# Reading the interface of a minibinder against a MoaB/Mog domain

Our target is a MoaB/Mog domain-containing protein from Acidobacteriota: MPPPYRAAIVTVSDSVAQGTREDRSGPAVRRVLEGAGWTIKSTEVLPDDFSLIRERLGALTSDVDVDAVFTTGGTGVGPRDRTPEATTSVMERSLPGVAEMMRREGMKKTPLAALSRAVAGVKGKVLLINLPGSPEGAEDSLRVILEVLPHAVDVVRGEPVHAPAAPATPESEAAPAAEPAEGSSA

Our starting minibinder has 67 residues: GLILLKENDARGRVLFLLLPDPDDPDPDLPGGAERVVIAERKPDGQVVYRVHNVRTLADLEAVRAEV

Let's begin with the site. The binder's fourth strand pairs with a target strand running from Thr43 to Leu46. Next door, the target presents a loop carrying Asp49 and a helix carrying Phe50, Ser51, Leu52 and Arg54. A binder loop reaches toward that helix and the target's Arg82.

Every structure and outcome here is computed, so real binding may differ. We make each variant from the best design so far, which I call the template.

## 1. D28Q

We start in the binder's loop, where Asp28 forms a salt bridge with target Arg82 but sits near the like charge of target Asp49. Computationally, the binder carrying D28Q binds comparably to the template.

Glutamine rests against target Phe50 and hydrogen bonds to its backbone. These contacts and the relief of repulsion may offset the lost bridge. We keep Asp28.

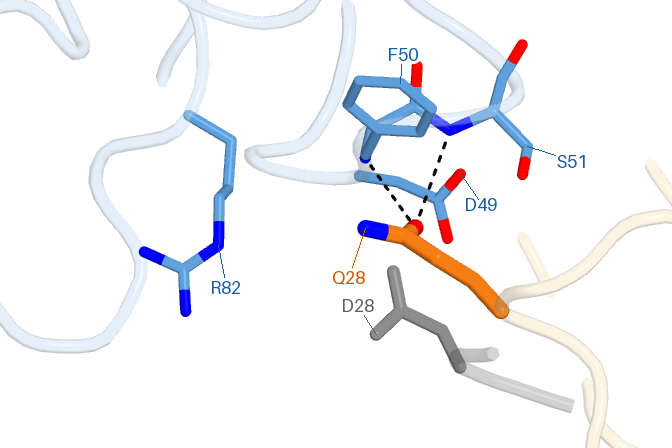
D28Q, with the old side chain in gray, the new one in orange, and target Asp49, Phe50, Ser51 and Arg82 in blue. In every panel, a dashed line is a polar contact in that particular model; the discussion ignores those that don't recur across predictions.

## 2. L2R

Leu2, on the binder's first strand, only grazes target Ser51. With L2R in place, the target is predicted to be engaged better than by the template.

The arginine just brushes target Glu55, while binder Leu18 now settles against target Ser51, Leu52 and Glu55. Perhaps attraction between opposite charges helps seat the binder on the helix. We carry L2R forward.

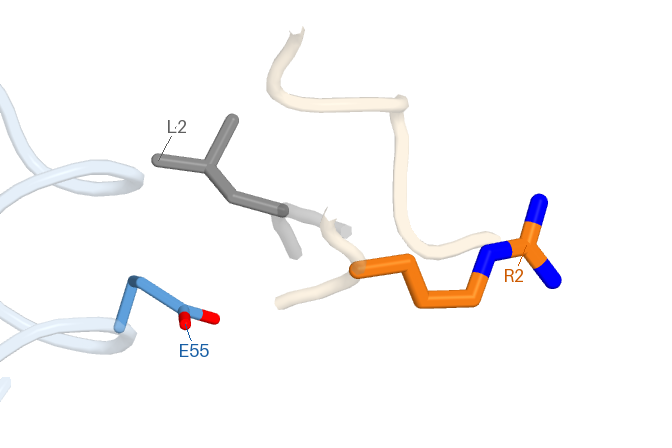
L2R beside target Glu55, with the old binder laid onto the new pose.

## 3. Y49Q

Now to the binder's fourth strand. Tyr49 lies against target Glu44, Leu46, Leu52 and Arg56, hydrogen bonds to that arginine, and pairs its backbone with target Val45. Relative to the template, Y49Q makes the predicted interaction far weaker.

The binder can no longer be placed reliably, so I have no new contacts to describe. Presumably a flexible, polar glutamine cannot stand in for the broad ring. Tyr49 stays.

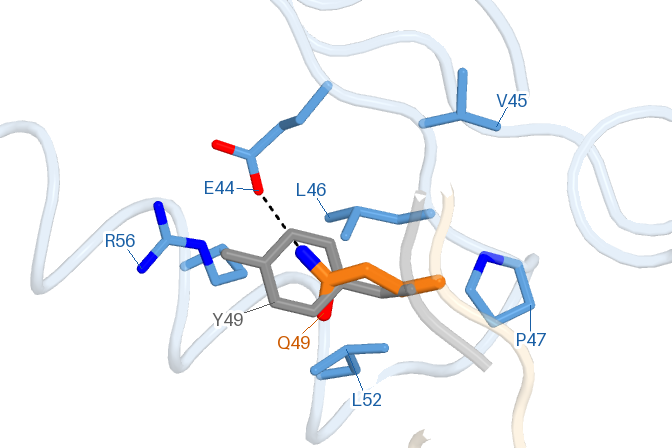
Y49Q among target Glu44, Leu46, Leu52 and Arg56.

## 4. D24M

Back in the binder's loop, Asp24 leans on target Arg54 and forms a salt bridge with it. When we evaluate D24M, it neither helps nor hurts predicted binding.

Methionine keeps the packing against Arg54 and reaches target Ser89. It looks like an even trade of charge pairing for surface contact, and the template is unchanged.

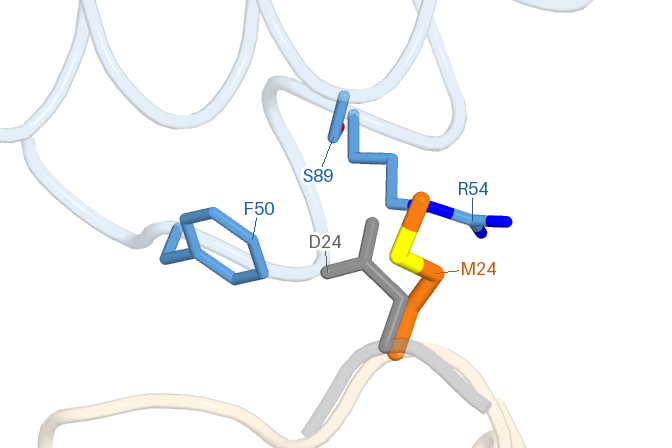
D24M with target Phe50, Arg54 and Ser89.

## 5. R35N

From the binder's third strand, Arg35 makes a salt bridge to target Asp49 and a hydrogen bond to target Ser51. R35N is expected to render the binder less potent than the template.

Asparagine finds no lasting partner, and binder Leu18 and Asp24 lose packing against the target helix. This side chain is probably too short, and it has no charge to offer Asp49. We retain Arg35.

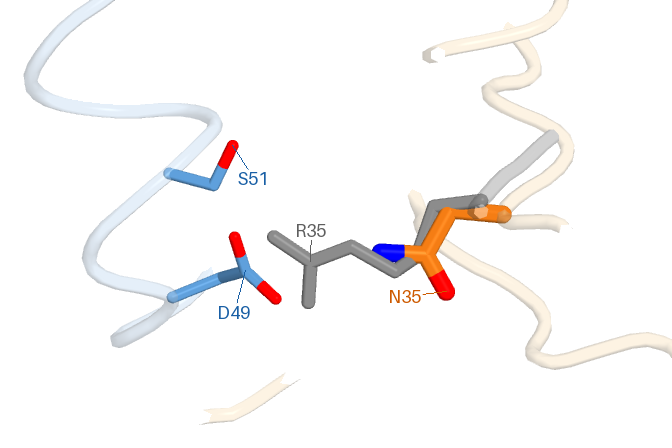
R35N with target Asp49 and Ser51.

## 6. D28G

What happens if we remove the side chain of binder Asp28, the partner of target Arg82? In the computation, the binder carrying D28G binds about as well as the template.

Glycine makes no persistent contact, and the loop changes partners. The binder's Asp23 takes over the bridge to target Arg54 from Asp24, which now hydrogen bonds to target Ser51, and binder Pro25 meets target Phe50. That reshuffling may compensate. We leave the template alone.

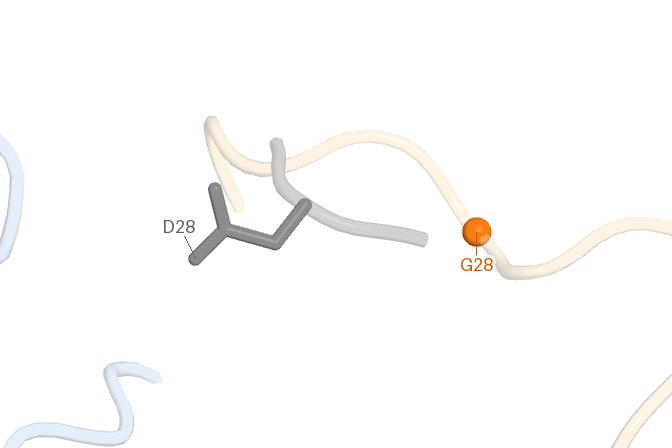
D28G, with the old binder laid onto the new pose and no target residue near enough to draw.

## 7. Q46E

Gln46, on the binder's fourth strand, hydrogen bonds to the target's Asp23 and lies along its Thr43, Glu44 and Val45. With Q46E in place, modelled engagement of the target is worse than with the template.

Glutamate still touches Thr43 and Val45, but it puts a negative charge beside Asp23 where there was a hydrogen bond donor. Repulsion is the likely cause, and some packing on the target helix goes too. Gln46 remains.

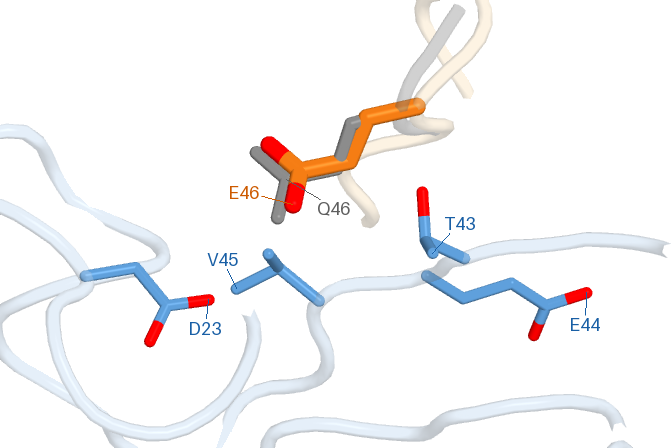
Q46E with target Asp23, Thr43, Glu44 and Val45.

## 8. R35V

We return to binder Arg35, partner of target Asp49 and Ser51, this time with valine. Compared with the template, R35V weakens the computed interaction.

Valine generally suits a strand, but here it holds no steady contact with the target, and packing on target Arg54 and Glu55 slips elsewhere. Taken with asparagine, this suggests that the position needs arginine's reach and charge, so we keep it.

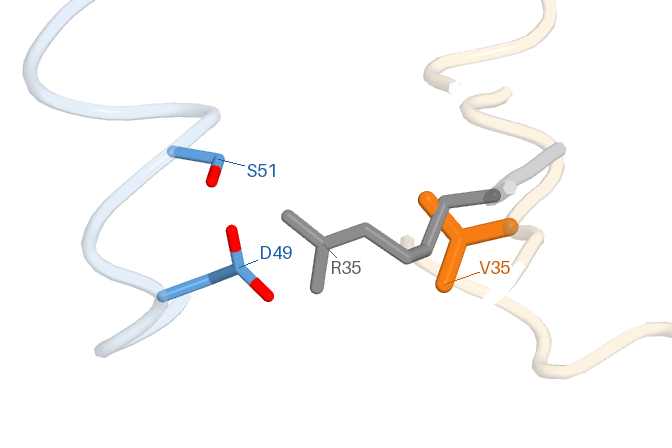
R35V with target Asp49 and Ser51.

## 9. I3V

Ile3, on the binder's first strand, has no consistent contact with the target. On evaluation, I3V neither improves nor impairs predicted binding.

The smaller valine does touch target Glu55, but a nonpolar contact with a charged side chain probably adds little. We stay with Ile3.

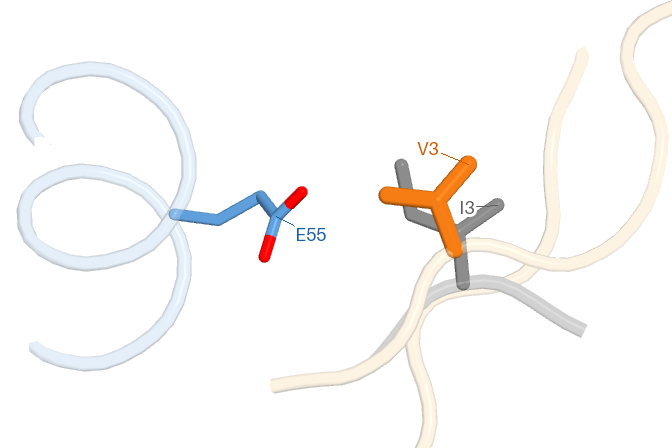
I3V with target Glu55.

## 10. V47Y

Binder Val47 joins the fourth strand to target Thr43 and Val45 through backbone hydrogen bonds. V47Y is expected to leave the binder about as potent as the template.

Tyrosine makes the same bonds, and its ring adds no contact. Side chains alternate faces along a strand, so this one may point away from the site. The template stands.

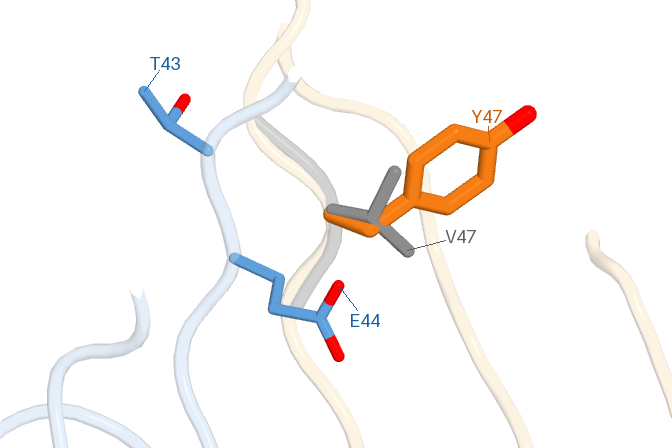
V47Y with target Thr43 and Glu44.

## 11. V47R

Now we put a charge in place of that same binder valine, paired with target Thr43 and Val45. Computationally, the binder carrying V47R is on a par with the template.

Again the backbone bonds persist, and no salt bridge forms with nearby target Glu44. The position seems to work through its main chain. We keep valine.

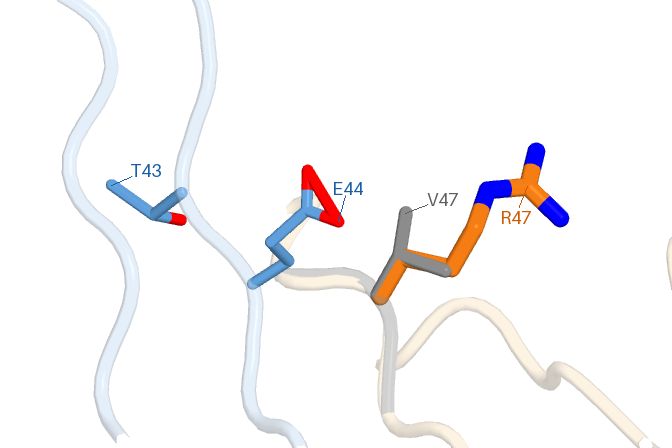
V47R with target Thr43 and Glu44.

## 12. Y49I

Next, isoleucine replaces binder Tyr49, which spans target Glu44, Leu46, Leu52 and Arg56. With Y49I in place, the target is predicted to be engaged far worse than by the template.

Isoleucine preserves the backbone pairing and touches Leu46, Leu52 and Arg56, but loses the Glu44 contact and the hydrogen bond to Arg56. Binder Leu18 also comes off the helix. Together with glutamine, this suggests that neither polarity nor hydrophobicity alone can match a ring with a hydroxyl. Tyr49 is retained.

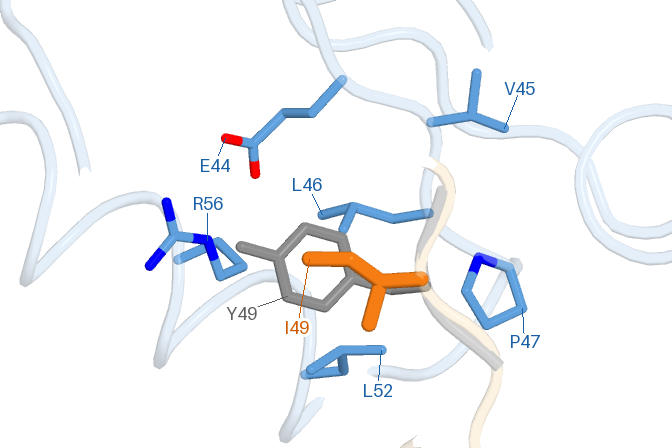
Y49I among target Glu44, Leu46, Leu52 and Arg56.

## 13. V51A

Further along the binder's fourth strand, Val51 rests on target Leu52. Relative to the template, V51A makes the modelled interaction neither stronger nor weaker.

Alanine only skims target Pro47, Asp49 and Leu52, while binder Arg35 gains packing against Asp49. Either the valine contributes little or that gain covers the loss. We do not adopt the replacement.

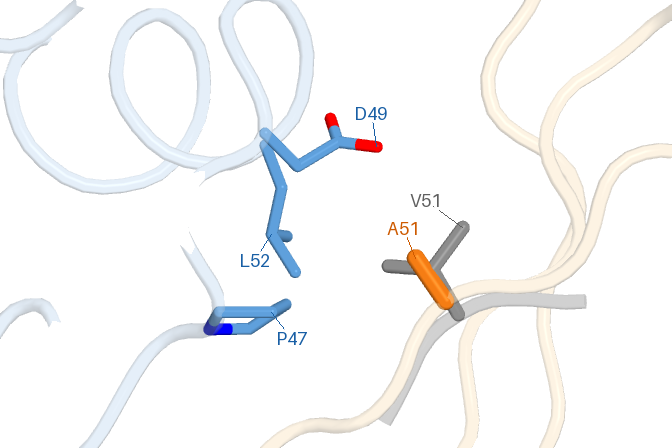
V51A with target Pro47, Asp49 and Leu52.

## 14. D24Y

Let's revisit binder Asp24, which lies against target Arg54 and pairs with its charge. When we evaluate D24Y, it helps predicted binding greatly.

Tyrosine gives up the salt bridge and packs against target Phe50, Arg54 and Ser89. Remember that methionine reaches Arg54 and Ser89 with no net benefit. The difference plausibly comes from the flat, rigid ring and its added contact with Phe50. D24Y joins L2R in the template.

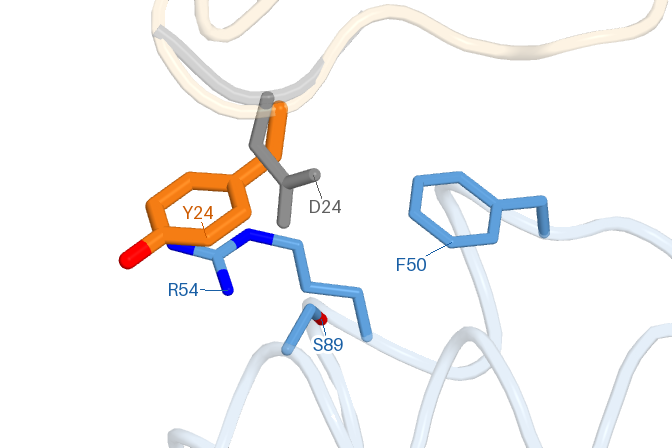
D24Y with target Phe50, Arg54 and Ser89.

## 15. N53F

Asn53 sits in a binder loop after the fourth strand, without a stable target contact. N53F is predicted to render the binder less potent than the template.

Phenylalanine scarcely reaches target Asp49. Binder Ile3 and Arg35 gain some packing, but binder Asp26 loses its hold on target Phe50 and the backbone of target Ser51. The binder may shift unfavorably, though these mixed changes do not clearly explain the result. We keep Asn53.

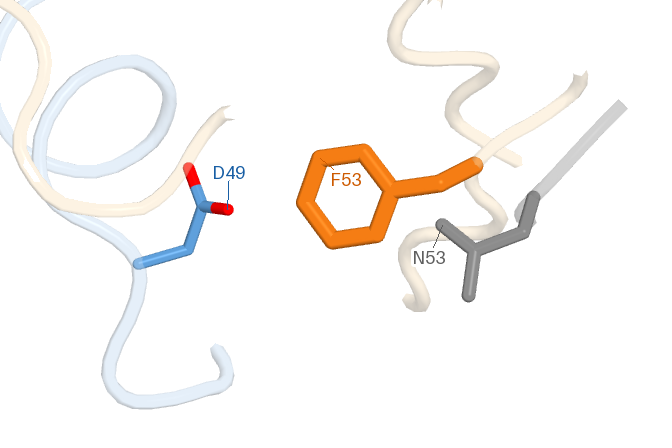
N53F with target Asp49.

## What this target wants

The best design carries L2R/D24Y. It has a confidently modelled interface and is predicted to bind far better than the start.

Here is its sequence: GRILLKENDARGRVLFLLLPDPDYPDPDLPGGAERVVIAERKPDGQVVYRVHNVRTLADLEAVRAEV

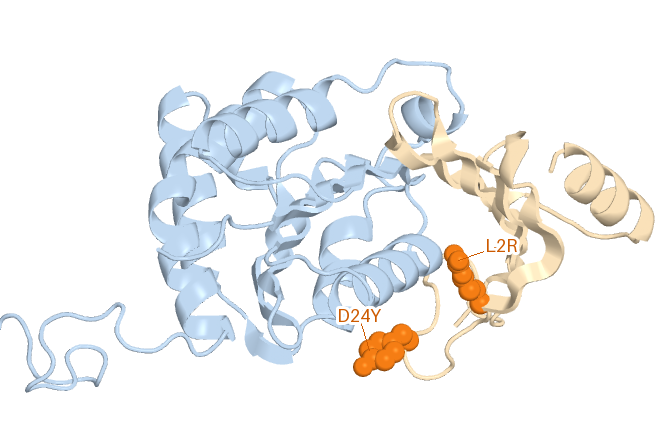
The whole final complex, with the target in pale blue, the binder in pale orange and the side chains of L2R/D24Y as orange spheres.

So what do the predictions favor? First, they favor a binder strand paired with target Thr43 and Val45. Binder position 47 supplies backbone bonds and accepts valine, tyrosine or arginine. Position 49 calls for tyrosine, covering target Leu46 and Leu52 and hydrogen bonding to Arg56. Position 46 prefers neutral glutamine facing target Asp23.

Second, they favor close contact with the target's helix and the loop before it. That means binder Arg35 paired with target Asp49, an aromatic Tyr24 against target Phe50, Arg54 and Ser89, and Arg2, which seems to act indirectly by seating binder Leu18. Binder positions 3, 28 and 51 tolerate the replacements we have seen.

Finally, the predictions argue against trading the binder's Tyr49 for glutamine or isoleucine, putting a short neutral side chain at 35, placing an acid at 46, or adding phenylalanine at 53.